Redesigning an antibody Fv against Sphingobium RadC

An arginine, set right beside a glutamate in the last helix of the chain, marked this site on the DNA repair protein RadC from Sphingobium. Hydrophobic side chains from neighbouring helices and strands lay nearby. Structures and outcomes alike were computed: each effect was judged from a model's rating of the predicted interface, with nothing measured at the bench.

Target sequence, possibly a single domain: MEGVFNLFTGLRHERIHFLFFDERGEARGNLYFDGCINAAQFDLALVLRSALLRDASSIVVAHNHPGGRPEPSSADVASTLRIIEACKMVGISCSDHLIVAAHNIFSFREQGLM

Starting Fv: VH: QVQLLQSGAELVRPGASVTLSCKASGYTFTNHAIHWVKQTPVRGLDWIGAFNPILGRAASNQKVKGRAILTADKSSSTAYMELRSLTSEDSAVYYCTRTPTSTSASVWGTGTTVTVSS VL: DVLMTQTPLSLPVSLGGQASISCRSSQSLRDVLGINRLEWYLQKPGQSPKLLIYKASNRASGVPDRFSGSGSGTDFTLKISRVETEDLGVYYCFQRDIHSSTFGGGTKLEIK

The predicted pose of the binder on its target:
Amino acid sequence: MEGVFNLFTGLRHERIHFLFFDERGEARGNLYFDGCINAAQFDLALVLRSALLRDASSIVVAHNHPGGRPEPSSADVASTLRIIEACKMVGISCSDHLIVAAHNIFSFREQGLM
Amino acid sequence: QVQLLQSGAELVRPGASVTLSCKASGYTFTNHAIHWVKQTPVRGLDWIGAFNPILGRAASNQKVKGRAILTADKSSSTAYMELRSLTSEDSAVYYCTRTPTSTSASVWGTGTTVTVSS
Amino acid sequence: DVLMTQTPLSLPVSLGGQASISCRSSQSLRDVLGINRLEWYLQKPGQSPKLLIYKASNRASGVPDRFSGSGSGTDFTLKISRVETEDLGVYYCFQRDIHSSTFGGGTKLEIK
């Protein structure tokens, strides 16, 4: 959790990270995209291809709400569902979605929602 | 104050269905999953299933798969569990409970007794 | 599904004594972020279960410090120092997952 804040330090714009992990929970890198969270600002096909090439078995999604609240928007919910389903189709789990706003985090998994 | 208020005791016949309700108050309903737990003297606590109100998804124990339908009404902050095709083995106390978080305590309803009797 | 094996089934103790309850899971409960999603509950007669420990080792609010949880992966322990009469009841471990959760079989704590 502490290291997740570092992904967004100093940003005034939205960024979404995809963190890759193997079956033992070891980090296998990450990929990120800049821009508005609700648009087609990330290439999900690239994310899945990258995860498979890195031998990842799970993905953690993290993005920020600059100047906002950490609770997910309806667009965040829709994107989360698309990511979960896409990961499932290639045999990768989506383990969490973290939303960072200033000094606060919303975790789908911590809330028992993932 | 966070509360889960469960519906009253049910006396039903074998083969029937029952719907139990769990009304949440004192928190944002979509921020926490609701879990359903069965209790009998023989088996103790037995997880039935959970409903995820923000993603609109449910899951249930394999033993009750197809008979237990978990839903919710966001506008009334109420979770529901329907149990179909009841047998005497379904006689139990049923609890609803909200997931704990680092900032929010676990909360349990007081339980609903279901008695399946001919 | 994850199997949760809890021992012992019955645990007699003296007042002021120490109790130790074991819980084993058939699969690691440690997630990719290093968090062990294991909870401990106490159910006193005639009451709803009450959370004691979450994330394997964190005491819930209002739980006395004589309760401690430890363990990681597949092996977890609840320890109770200086057992009091209010500690009597049935203890359950619980692995929490939105897709499939599991209680252990329970441990009845009773006075010798």

Numbering ran sequentially along each chain rather than by an antibody scheme. Each step was compared with the parent sequence, meaning the best design up to that point.

Step 1. Heavy-chain Leu55→Val, in CDR-H2, left predicted binding about the same. The shorter valine still rested against target Leu81, although light-chain Arg37 lost its salt bridge to target Glu110. The parent sequence was kept.

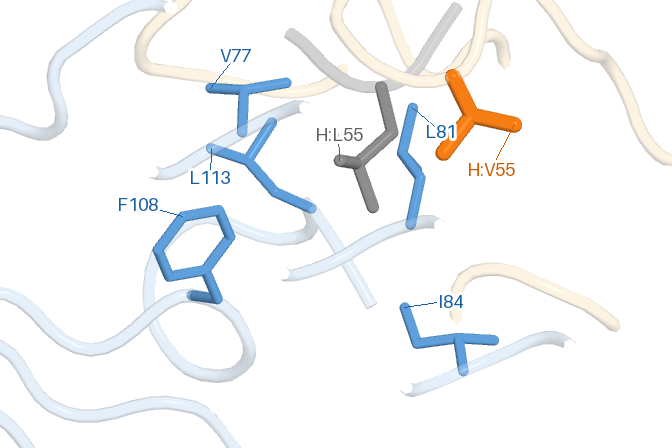
Heavy-chain Leu55→Val near target Leu81 and Phe108, with the old side chain gray, the new one orange and target residues blue. Dashes in these pictures mark polar contacts in a single prediction; the text goes by what most predictions agree on, which may be fewer bonds.

Step 2. Heavy-chain Asn31→Thr, in CDR-H1, was level with the parent sequence by the score and was not adopted. Both residues made a backbone hydrogen bond to target Gln111, a bond that need not depend on the side chain. A new salt bridge from light-chain Asp97 to target Arg109 brought no clear gain.

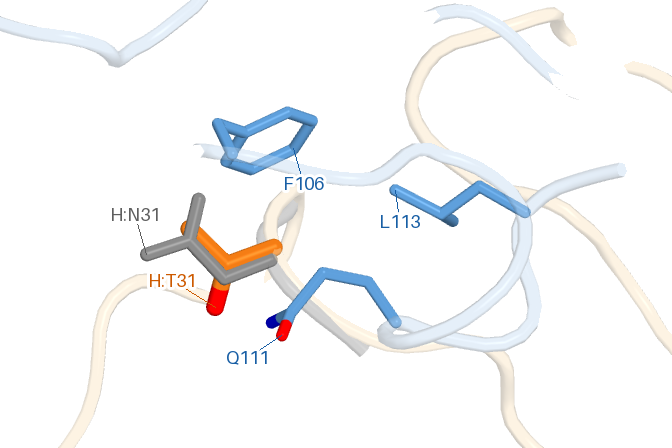
Heavy-chain Asn31→Thr near target Phe106, Gln111 and Leu113.

Step 3. Light-chain Asp97→Phe, in CDR-L3, was predicted to diminish binding sharply and was dropped. The aspartate had only grazed target Arg109, and the variant could not be placed reliably on the target. A bulky, uncharged ring may have been a poor neighbour for the arginine, but no contacts were available to confirm this.

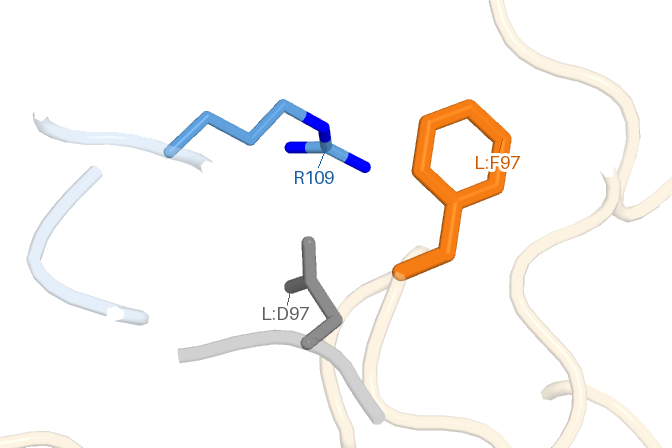
Light-chain Asp97→Phe near target Arg109, overlaid on the parent pose.

Step 4. Heavy-chain Ala33→Phe/light-chain Ile98→Asn was far inferior by the score, and neither swap was kept. The alanine, in CDR-H1, had lightly brushed target Gln111, Gly112 and Leu113, while the isoleucine, in CDR-L3, had packed against target Met114. No dependable pose emerged. Crowding at the first position, lost hydrophobic contact at the second, or both could have been responsible.

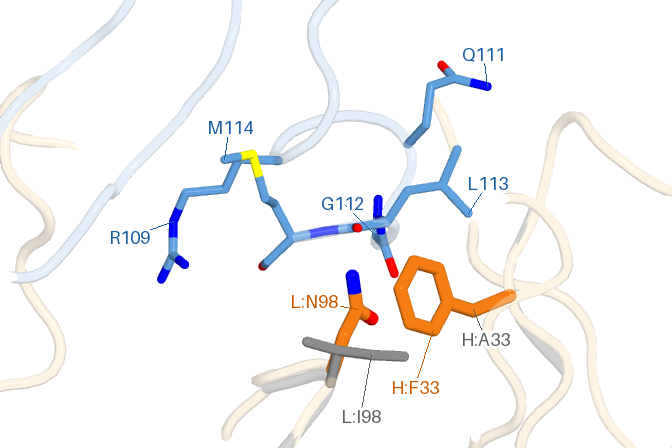
Heavy-chain Ala33→Phe/light-chain Ile98→Asn beside target Gln111 to Met114, overlaid on the parent pose.

Step 5. Heavy-chain Ile54→Leu, in CDR-H2, was predicted to boost binding and gave the new parent sequence. Isoleucine had lain against target Pro72, Val77 and Leu113. Leucine held these and also reached target Phe106 and Phe108. Branching farther from the backbone probably let it fit this hydrophobic patch more fully.

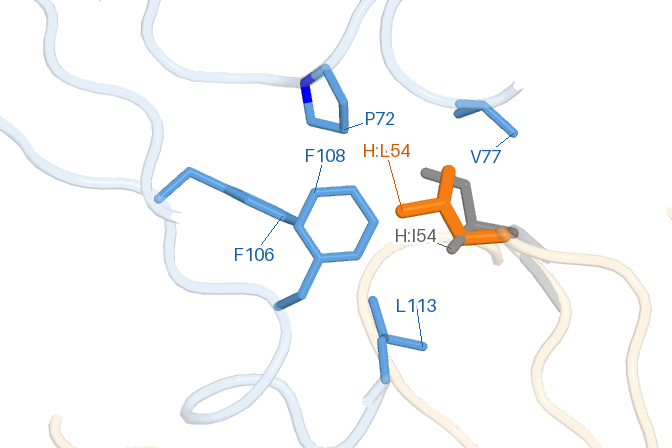
Heavy-chain Ile54→Leu among target Pro72, Val77, Phe106, Phe108 and Leu113.

Step 6. Heavy-chain Leu55→Val, now next to the new leucine, proved inferior by the score and was rejected. In this parent sequence, heavy-chain Leu55 covered target Thr80, Leu81 and Phe108, whereas valine met only target Leu113. The pose shifted, hydrogen bonds to the target's tail rearranged, and heavy-chain Leu54 left target Pro72. The swap tolerated in step 1 apparently cost more once there was broader packing to lose.

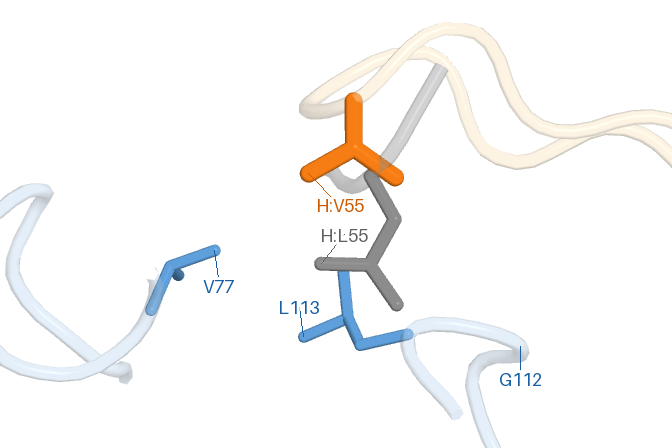
Heavy-chain Leu55→Val near target Val77, Gly112 and Leu113, with the old binder overlaid on the new pose.

Step 7. Heavy-chain Leu54→Ala diminished predicted binding, so leucine stayed. Alanine retained target Leu113 but lost Pro72, Val77, Phe106 and Phe108. A methyl group was presumably too small to fill the patch.

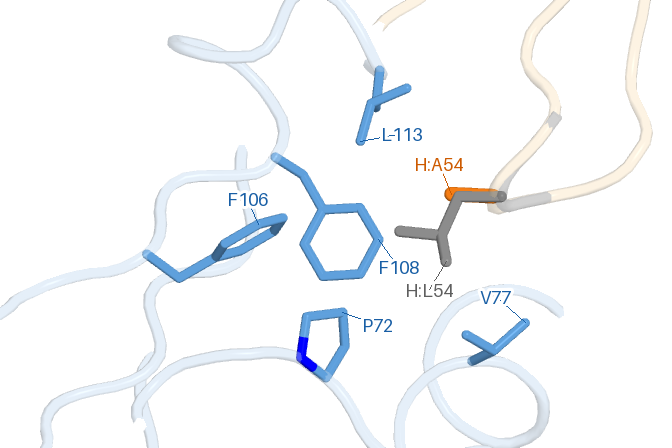
Heavy-chain Leu54→Ala among target Pro72, Val77, Phe106, Phe108 and Leu113.

Step 8. With heavy-chain Ala33→Gln, the design was far inferior by the score and was discarded. Alanine had sat just within reach of target Gln111 to Leu113, and glutamine yielded no trustworthy pose. Together with step 4, this suggested little room for a large side chain, polar or aromatic.

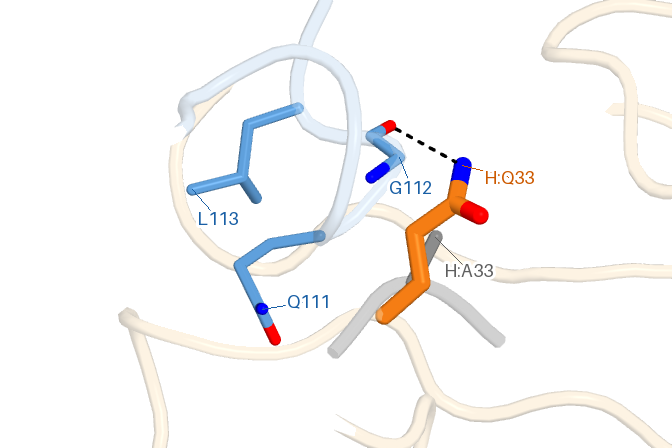
Heavy-chain Ala33→Gln beside target Gln111, Gly112 and Leu113.

Step 9. Heavy-chain Ser102→Glu/light-chain Val32→His made no appreciable difference to the score, and the parent sequence stood. In CDR-H3, glutamate put a like charge near target Glu110, which serine had scarcely contacted. In CDR-L1, histidine gave up valine's packing against target Phe21 and Gly25 and merely skimmed Ser95. Light-chain Leu33 gained contact with target Met1, perhaps offsetting these apparent drawbacks.

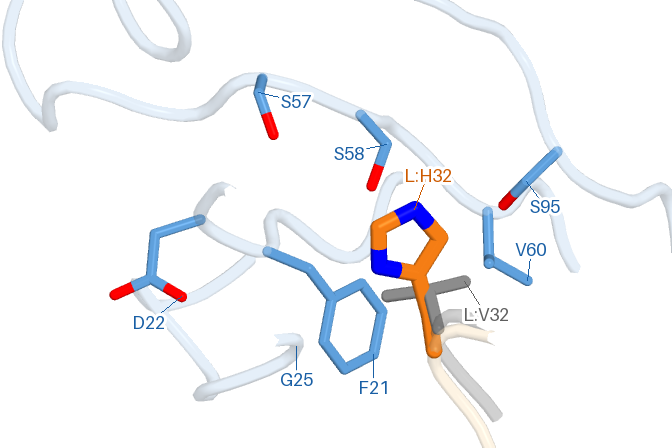
Light-chain Val32→His near target Phe21, Gly25, Val60 and Ser95.

Step 10. Heavy-chain Asn31→Phe/light-chain Arg37→Tyr was predicted to boost binding greatly, and both swaps entered the parent sequence. Phenylalanine kept the backbone hydrogen bond to target Gln111 and added packing against Glu71, Pro72 and Phe106. In CDR-L1, arginine had formed a salt bridge with target Glu110 but also lain near the like-charged Arg109; tyrosine packed against both without a charge. Heavy-chain Ala33 and light-chain Arg96 gained backbone hydrogen bonds as well. Added packing and relieved repulsion were both plausible causes, but neither swap was tested alone.

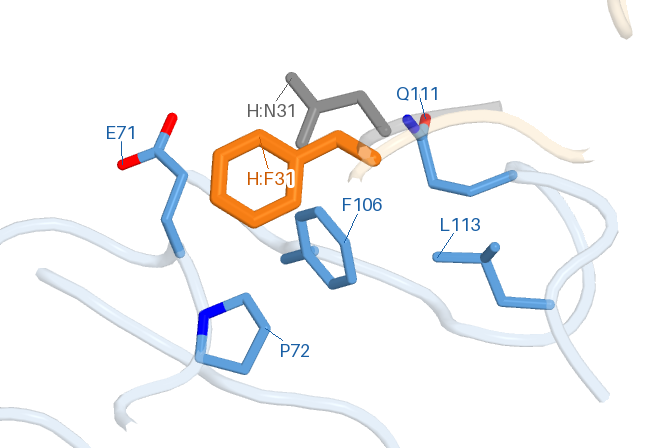
Heavy-chain Asn31→Phe near target Glu71, Pro72, Phe106 and Gln111.

Step 11. Light-chain Leu33→Trp, in CDR-L1, was superior by the score and was carried forward. Leucine had touched target Met1 and Leu98. Tryptophan kept them, extended to Val60 and hydrogen-bonded to Asp96. Its broad ring and polar NH seemed suited to hydrophobic strands bearing an acid. Elsewhere, light-chain Asp31 gained a salt bridge to target Arg109, while heavy-chain Ala33 lost its new backbone bond.

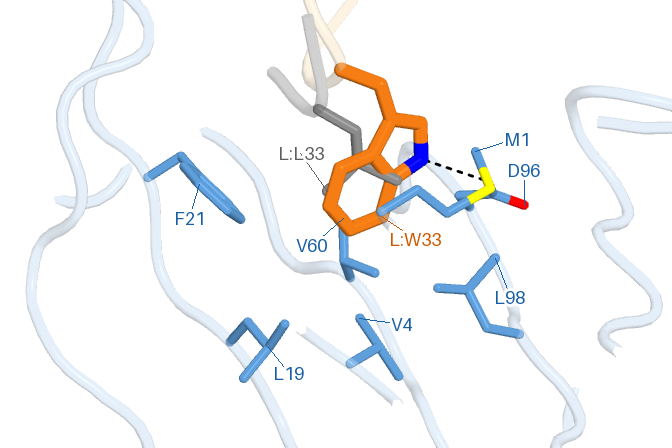
Light-chain Leu33→Trp among target Met1, Val60, Asp96 and Leu98.

Step 12. Light-chain Trp33→His/Tyr37→Asp was predicted to diminish binding and was set aside. Histidine preserved the hydrogen bond to target Asp96 but no longer reached Val60. Aspartate exchanged tyrosine's packing against target Arg109 and hydrogen bond to Glu110 for a salt bridge with Arg109. Light-chain Val32 also slipped off target Phe21. The new charge pair seemingly could not make up for the losses, though blame could not be divided between the swaps.

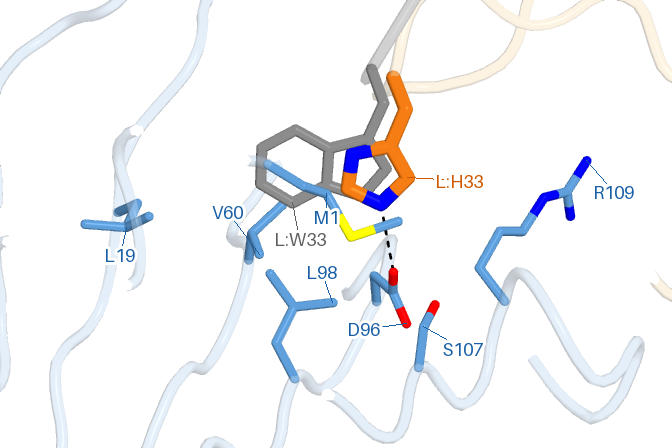
Light-chain Trp33→His near target Met1, Val60, Asp96 and Leu98.

Step 13. Heavy-chain Asn52→Val, in CDR-H2, came out inferior by the score, so asparagine remained. Valine still touched target Leu113 but could not hydrogen-bond to its backbone. Heavy-chain Phe31 lost target Phe106, and heavy-chain Leu54 lost target Pro72 and Leu113, suggesting that the bond had helped position the surrounding packing.

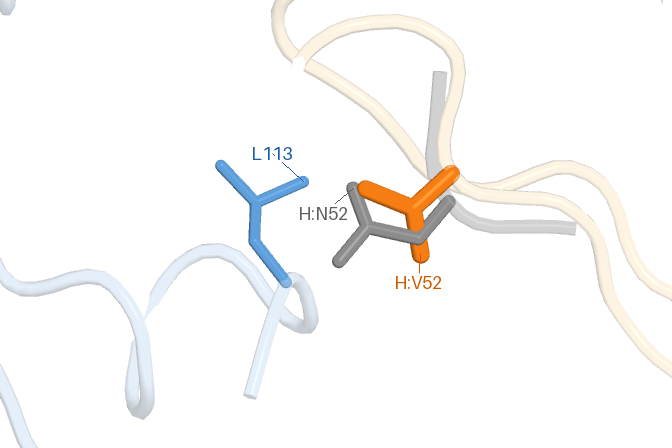
Heavy-chain Asn52→Val beside target Leu113.

Step 14. For light-chain Asp97→Pro, the prediction was diminished binding, and the swap was not retained. Aspartate by now formed a salt bridge with target Arg109, whereas proline made no lasting contact. Gains elsewhere, including light-chain Trp33 against target Val4, did not compensate. As in step 3, removing the acid may have mattered, and proline could also have strained the loop.

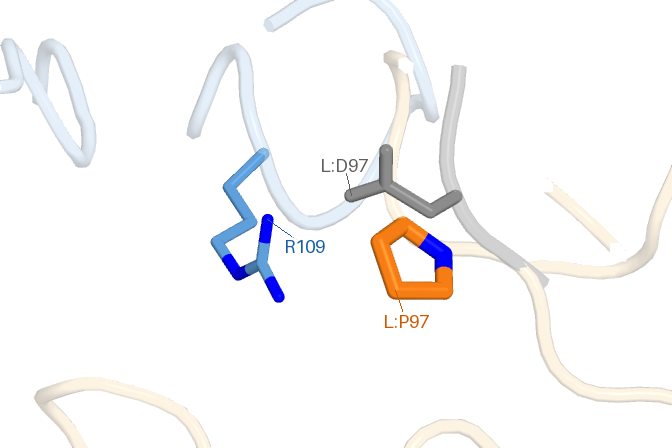
Light-chain Asp97→Pro near target Arg109.

Step 15. Light-chain Lys55→Leu, in CDR-L2, was far inferior by the score and left the parent sequence unchanged. Lysine's salt bridge to target Glu110 vanished, and leucine settled against target Met1 and Ile105 in a shifted pose. Heavy-chain Leu55 lost target Thr80 and Phe108. The charge pair had probably helped hold the whole Fv in register.

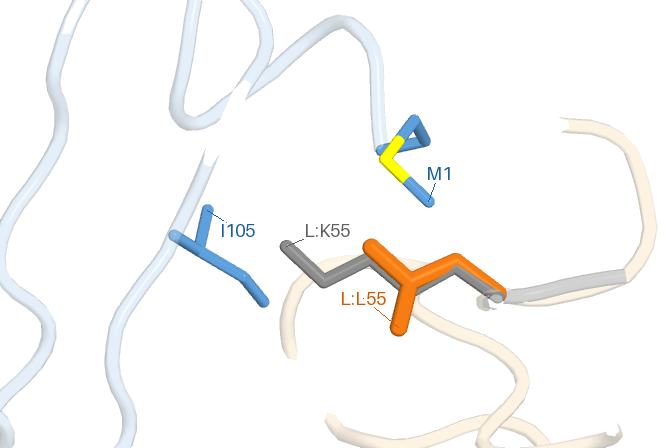
Light-chain Lys55→Leu near target Met1 and Ile105, with the old binder overlaid on the new pose.

The best design came from step 11 and carried heavy-chain Asn31→Phe/Ile54→Leu and light-chain Leu33→Trp/Arg37→Tyr. It was far superior to the start by the score, with a confidently predicted interface.

Final Fv: VH: QVQLLQSGAELVRPGASVTLSCKASGYTFTFHAIHWVKQTPVRGLDWIGAFNPLLGRAASNQKVKGRAILTADKSSSTAYMELRSLTSEDSAVYYCTRTPTSTSASVWGTGTTVTVSS VL: DVLMTQTPLSLPVSLGGQASISCRSSQSLRDVWGINYLEWYLQKPGQSPKLLIYKASNRASGVPDRFSGSGSGTDFTLKISRVETEDLGVYYCFQRDIHSSTFGGGTKLEIK

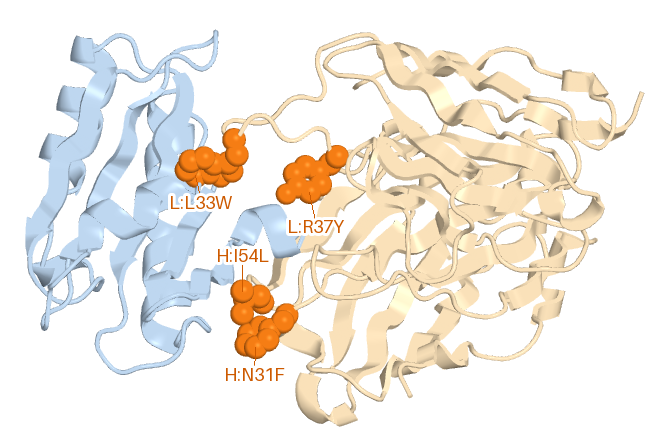
The final complex, with the target pale blue, the binder pale orange and side chains differing from the start as orange spheres.

Against this target, the predictions favored well-fitted hydrophobic side chains held in place by polar contacts. Leucines at heavy-chain 54 and 55 suited the patch around target Pro72, Val77, Leu81, Phe108 and Leu113, with heavy-chain Asn52 bonding to the Leu113 backbone. Light-chain Trp33 suited target Val60, Asp96 and Leu98. Aromatic rings at heavy-chain 31 and light-chain 37 were favored as a pair. Target Arg109 was best met by an acid at light-chain 97, and target Glu110 by lysine at light-chain 55. The predictions argued against enlarging heavy-chain Ala33, shortening the paired leucines, or putting nonpolar residues in place of the asparagine or either of those charge partners.